Biochemist: Which surface does this minibinder cover on the RRM domain of human nucleoporin NUP35?

The target is HLDDSWVTVFGFPQASASYILLQFAQYGNILKHVMSNTGNWMHIRYQSKLQARKALSKDGRIFGESIMIGVKPCIDKSVME

The starting binder is MTEQEIKDYLKYLLKEKGVKVAESNINNIASYIYYLAKVGGYSEEEQKKELREYARFYKKRADELDDDN

Modelled complex:
């Protein structure tokens, strides 16, 4: 129930958001996700910080054909509460 | 940094590394790095550090794909 179970995933185009969410569901149980206003980054709350660390390990990886995805700890306090 | 300055800096770093990246991917990363200043208090130097890291990741992934094949 701590902030370190939230990550932010960015770099994808809005049209790929569902695909990216599906990919990140492989790393843990997603309790909540919040899309950015522009739809090109999302915040994901995992059930545990171990799962969030798995997602964070994907930072800088290419998803699909050529989309590099960044993954960082979520720092937006308004998203986390 | 403005969002446009962030885009320009990332494009510059990628050109120096010889890595081709779709403009939309650059724009989407830049949007989040700009957002970090707004909500996370990231300084210009912290933003540039992140951009250098992602440019390095792009190069690393390109090299890894070549090695894997």

Structural biologist: Its second and third helices lie across the target's beta sheet and neighboring loops. The target offers a hydrophobic patch around F10, W41 and M68, bordered by charged D59, K72 and D76. Every structure and binding outcome here is computed, not measured.

Biochemist: Call the best design at each step the parent. What happens with the binder mutations Y32->F, E53->K and F57->H?

Structural biologist: Y32 rests on target T8, F10 and W41, F57 meets target G60, and E53 has no steady partner. Predicted binding is weaker. F32 keeps the same contacts, and H57 adds target M68. K53 pairs with target D59 but approaches target K72, so repulsion may contribute.

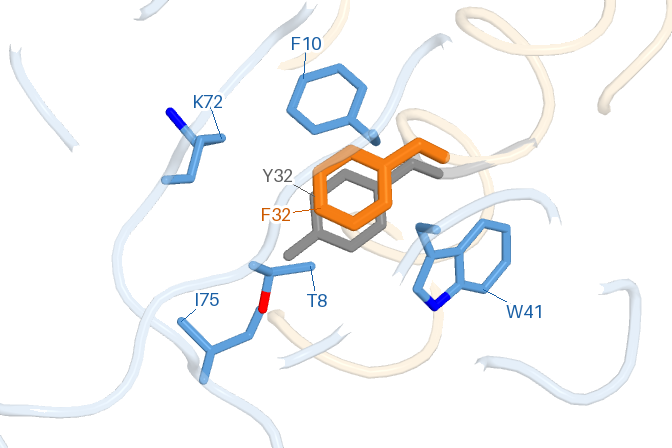
Binder Y32->F beside target T8, F10 and W41, with the old side chain gray, the new one orange and target residues blue. In every panel, a dashed line is a polar contact in that particular model; the discussion ignores those that don't recur across predictions.

Biochemist: What about Y58->M?

Structural biologist: Y58 lies against target M68. Computed binding is about unchanged, so the parent stays. Methionine touches the same residue, suggesting that this hydrophobic contact does not require a ring.

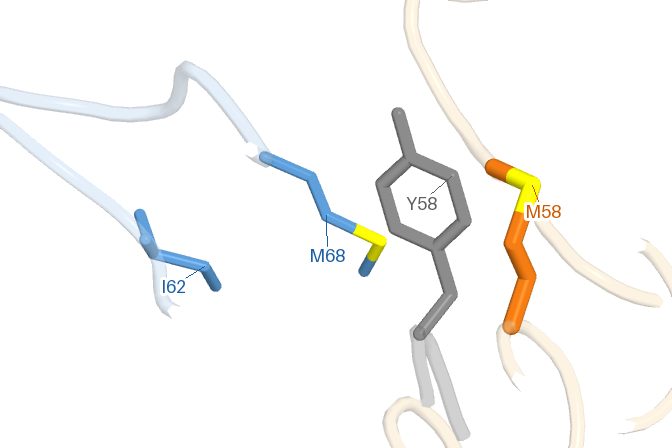
Binder Y58->M near target I62 and M68.

Biochemist: The next candidate combines Y32->F, Y58->F and D66->A.

Structural biologist: Y32 covers target T8, F10 and W41, Y58 touches target M68, and D66 makes no lasting contact. The predicted effect is positive, and this becomes the parent. Both phenylalanines keep those partners, while A66 stays out of contact. Dropping the hydroxyls may make the rings easier to bury, but no single mutation can take the credit.

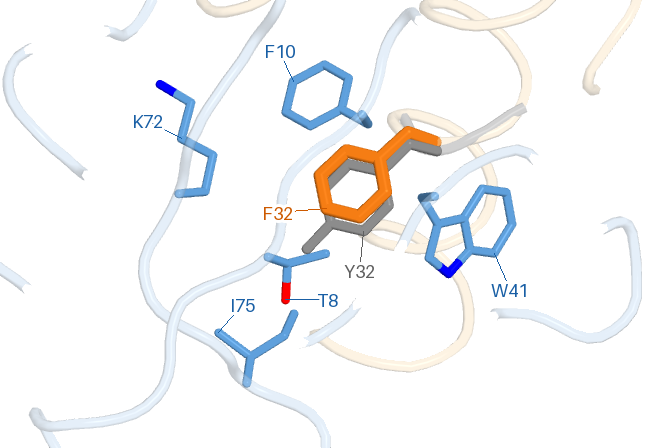
Binder Y32->F with target T8, F10 and W41.

Biochemist: How do F32->W, Y35->K and L36->R fare?

Structural biologist: F32 sits on target T8, F10 and W41, and L36 on target I75. Y35 lies against target W41 and H43 and hydrogen-bonds to target D76. Together the mutations are predicted to be harmless, but they are not kept. W32 also reaches target H43, K35 retains only target W41, and R36 still meets target I75. The larger ring may offset what position 35 loses.

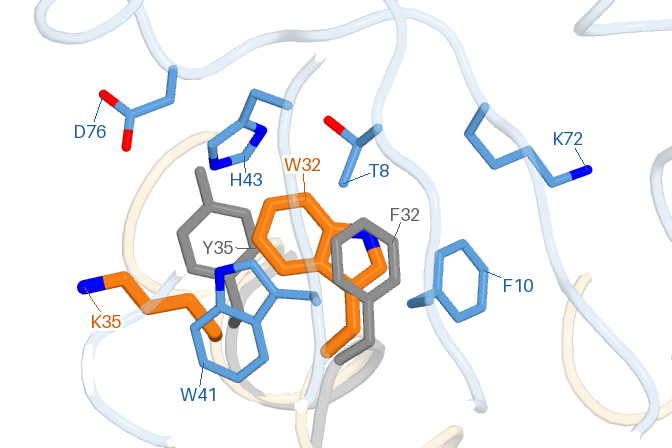
Binder F32->W and Y35->K around target F10, W41, H43 and D76.

Biochemist: And F57->R?

Structural biologist: In this parent, F57 contacts target D59, G60 and M68. Computed binding goes down sharply. Arginine keeps those neighbors and forms a salt bridge with target D59, but binder N25 loses its hydrogen bonds to the backbone of target G11 and M68. The local gain may come with a shift that unseats N25.

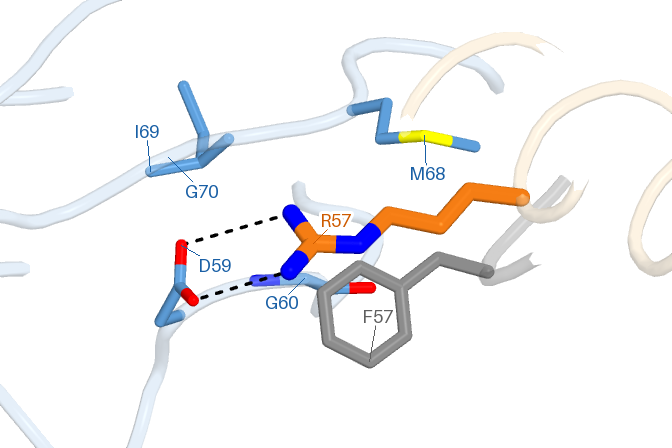
Binder F57->R beside target D59, G60 and M68.

Biochemist: What comes of I29->V, F32->D and Y35->K?

Structural biologist: I29 touches target F10, F32 covers target T8, F10 and W41, and Y35 meets target W41, H43 and D76. This candidate is far less likely to bind, by the model. Its placement is too uncertain to read contacts from. Putting a carboxylate against the target's aromatic patch is a plausible cause, since burying a charge is costly.

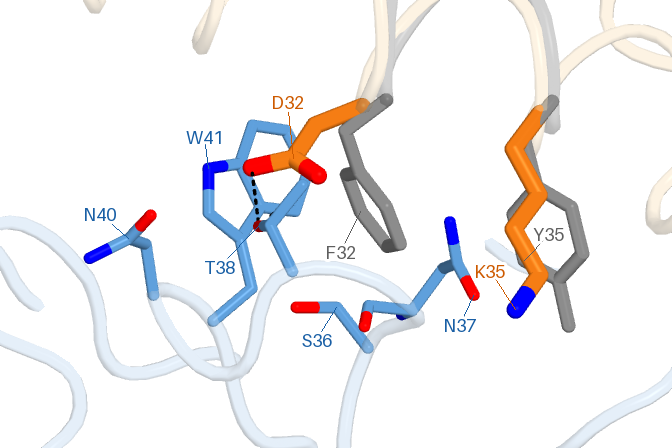
Binder F32->D and Y35->K, with target T38, N40 and W41.

Biochemist: What about S31->E, Y35->F and G40->M?

Structural biologist: S31 grazes target N40 and W41, Y35 lies on target W41 and H43 and bonds to target D76, and binder G40 just brushes target I75. The predicted effect is strongly negative. No reliable arrangement of the complex emerges. Larger side chains at 31 and 40 might crowd the interface, but there are no contacts to confirm that.

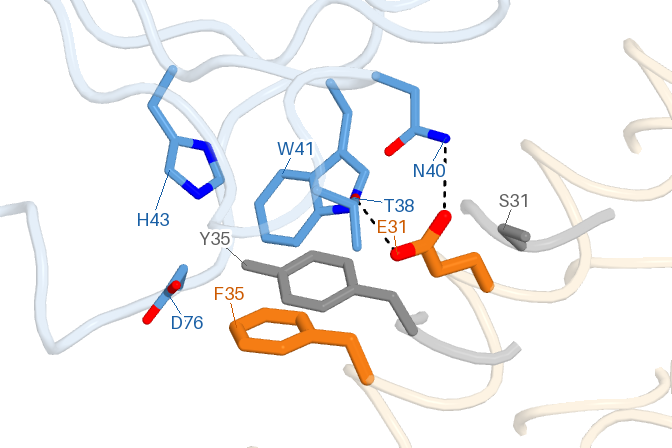
Binder Y35->F and S31->E, with target N40, W41, H43 and D76.

Biochemist: And the candidate with N28->F, Y35->E and L36->W?

Structural biologist: N28 hydrogen-bonds to target N40 and the backbone of target G11 and F12. Y35 meets target W41, H43 and D76, and L36 touches target I75. Predicted binding is much weaker. The model cannot place the binder with confidence. Phenylalanine cannot make asparagine's hydrogen bonds, and glutamate may repel target D76, though the causes cannot be separated.

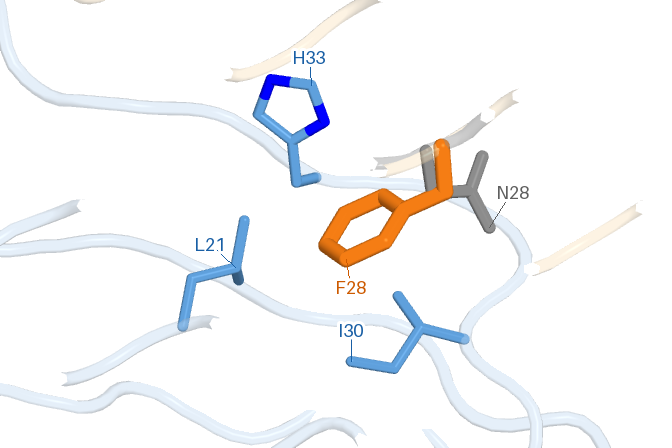
Binder N28->F, with target L21, I30 and H33.

Biochemist: What does N28->H do?

Structural biologist: N28 again starts out bonded to target G11, F12 and N40. Computed binding goes up, and H28 is carried forward. Histidine gives up the backbone bonds, keeps the bond to target N40, and lies against target G11, F12, P13 and N40. A polar ring probably suits these loops by covering more surface while still hydrogen-bonding.

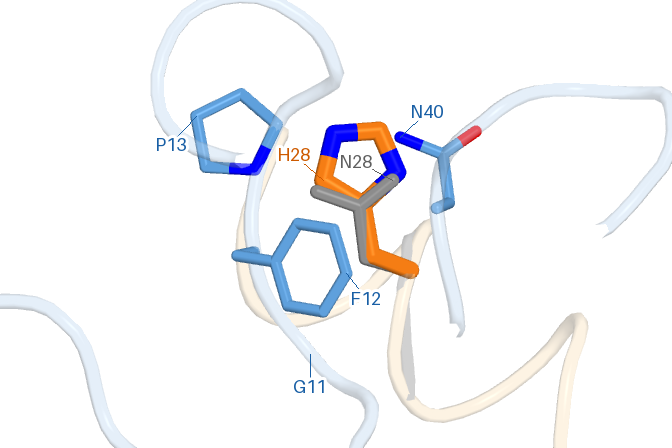
Binder N28->H among target G11, F12, P13 and N40.

Biochemist: How about Y35->F alone?

Structural biologist: Y35 rests on target W41 and H43 and hydrogen-bonds to target D76. The predicted effect is neutral, and the parent keeps tyrosine. Phenylalanine contacts target W41, I75 and D76 without that bond, so the hydroxyl looks dispensable. This points toward S31->E or G40->M in the earlier loss, although the parent differs.

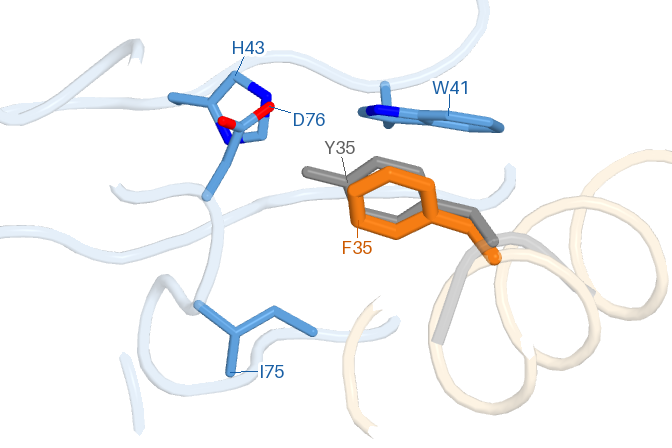
Binder Y35->F near target W41, H43, I75 and D76.

Biochemist: What happens with S31->P, E53->K and F57->H?

Structural biologist: S31 skims target W41, E53 has no stable contact, and F57 covers target D59, G60 and M68. The set is predicted to be very harmful. P31 still hardly meets the target, H57 loses target D59, and K53 pairs with that aspartate close to target K72. Binder N25 trades its bonds to target G11 and M68 for one to target S66. Repulsion, that shift and a proline within a helix could each contribute.

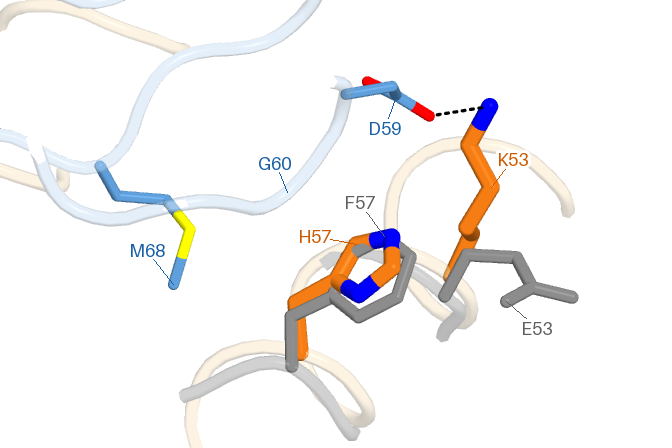
Binder F57->H and E53->K beside target D59, G60 and M68.

Biochemist: And H28->N with E53->K and F57->H?

Structural biologist: H28 lies along target G11 to P13 and bonds to target N40, F57 covers target D59, G60 and M68, and E53 lacks a regular partner. Computed binding goes down. N28 regains its backbone bonds, H57 loses target D59, and K53 again sits near both target D59 and K72. Every candidate with K53 and H57 so far falls behind, which implicates the pair without singling out either.

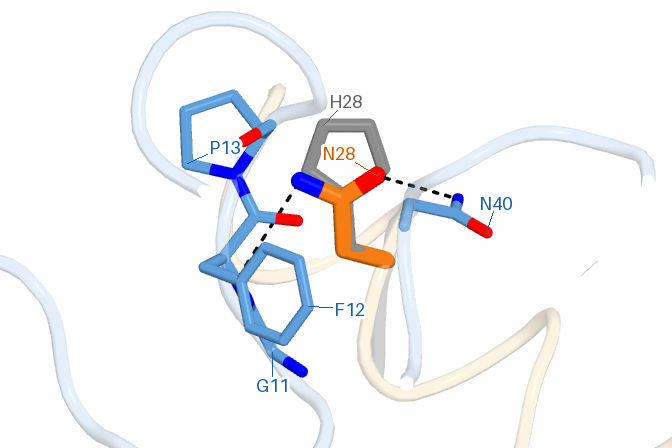
Binder H28->N with target G11, F12, P13 and N40.

Biochemist: What is the effect of Y54->W?

Structural biologist: Y54 contacts target F10, G70 and K72 and hydrogen-bonds to target D59. By the model, this candidate is much less likely to bind. Tryptophan lies on target F10, M68, I69 and G70, without the bond to target D59. Binder N25 also loses its bonds to target G11 and M68, so the bulkier ring may displace the neighboring helix.

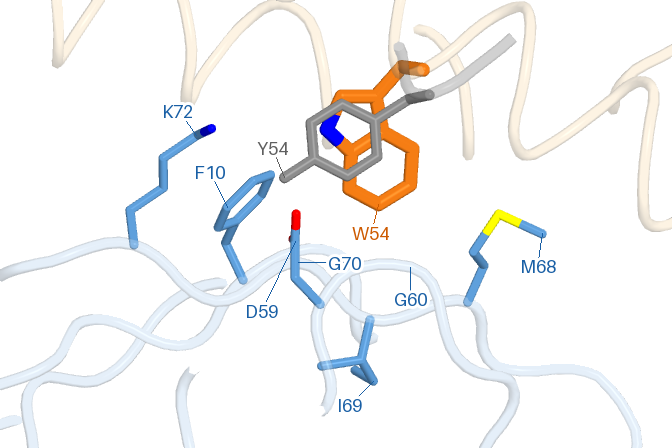
Binder Y54->W among target F10, D59, M68, I69 and G70.

Biochemist: What about N25->K, Y54->W and F57->R together?

Structural biologist: N25 bonds to the backbone of target G11 and M68. Y54 touches target F10, D59, G70 and K72, and F57 touches target D59, G60 and M68. Predicted binding is slightly stronger, making this the parent. W54 covers target F10 and M68 to G70, R57 forms a salt bridge with target D59, and K25 makes the same backbone bonds as N25.

Alone, W54 and R57 are each predicted to be very harmful, and each breaks those bonds. The longer lysine may reach where asparagine cannot, while arginine may satisfy the aspartate that tyrosine leaves behind. Lysine's own share is not isolated.

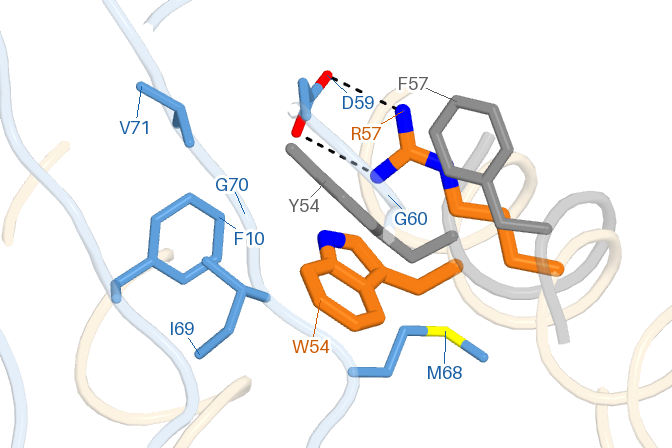
Binder Y54->W and F57->R beside target F10, D59, M68 and G70.

Biochemist: How does S31->P fare by itself?

Structural biologist: S31 makes only glancing contact with target W41. Computed binding holds about level, and serine stays. Proline settles against that tryptophan, while binder K25 switches its bonds from target G11 and M68 to target S66. Proline seems tolerable here, which casts more suspicion on K53 and H57 in the earlier combination.

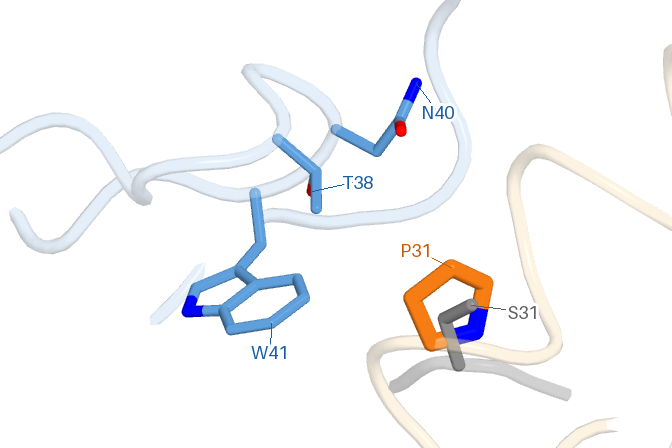
Binder S31->P near target T38, N40 and W41.

Biochemist: And H28->N by itself?

Structural biologist: H28 now touches target P13 and N40, hydrogen-bonding to the latter. The mutation is predicted to be harmless, and the parent is unchanged. Asparagine simply rests against target N40. Histidine already lacks its contacts with target G11 and F12 in this parent, which may explain why its earlier advantage fades.

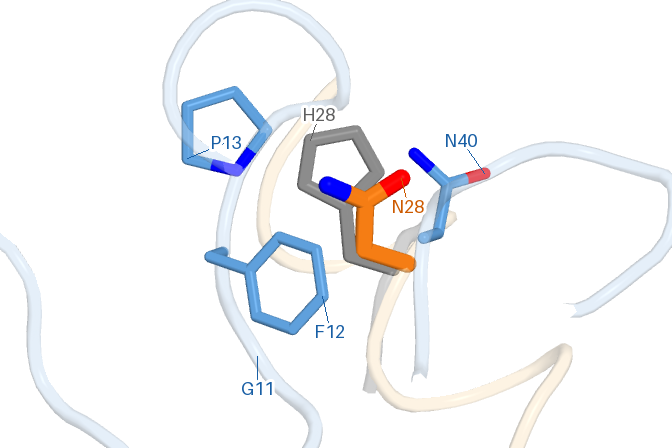
Binder H28->N beside target G11, F12, P13 and N40.

Biochemist: Which design comes out best overall?

Structural biologist: The one carrying N25->K, N28->H, Y32->F, Y54->W, F57->R, Y58->F and D66->A. Its predicted binding is far stronger than the starting binder's, and its interface is modelled with confidence.

Its sequence is MTEQEIKDYLKYLLKEKGVKVAESKINHIASFIYYLAKVGGYSEEEQKKELREWARRFKKRADELADDN

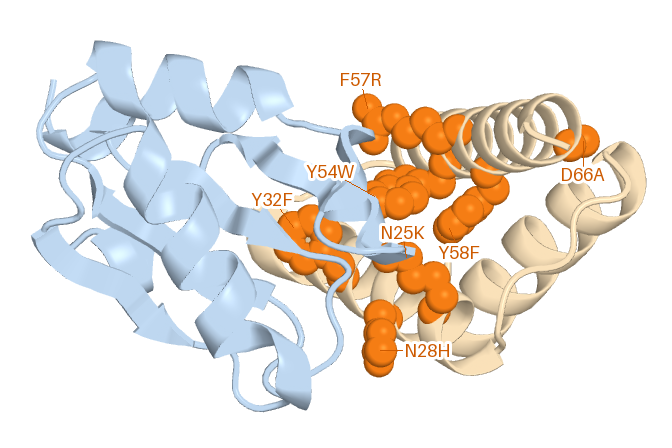
The whole final complex, with the target pale blue, the binder pale orange and side chains that differ from the start as orange spheres.

Biochemist: So what does this target want from a binder?

Structural biologist: The predictions favor aromatic side chains at binder positions 32 and 54, over the sheet around target F10, and a hydrophobic one at 58 against target M68. Tyrosine or phenylalanine serves at 35, beside target W41. At the edge, they favor a hydrogen-bond donor at 25 that reaches the target backbone, and histidine or, depending on the parent, asparagine at 28.

Binder positions 25, 54 and 57 are best chosen together: asparagine, tyrosine and phenylalanine, or, with a slight predicted edge, lysine, tryptophan and arginine. Both sets give target D59 a polar partner while preserving the backbone bonds from position 25.

The predictions argue against binder W54 or R57 alone, and against K53 with H57. They also disfavor the combinations that put an acidic residue at 31, 32 or 35, although none of those charges is examined by itself.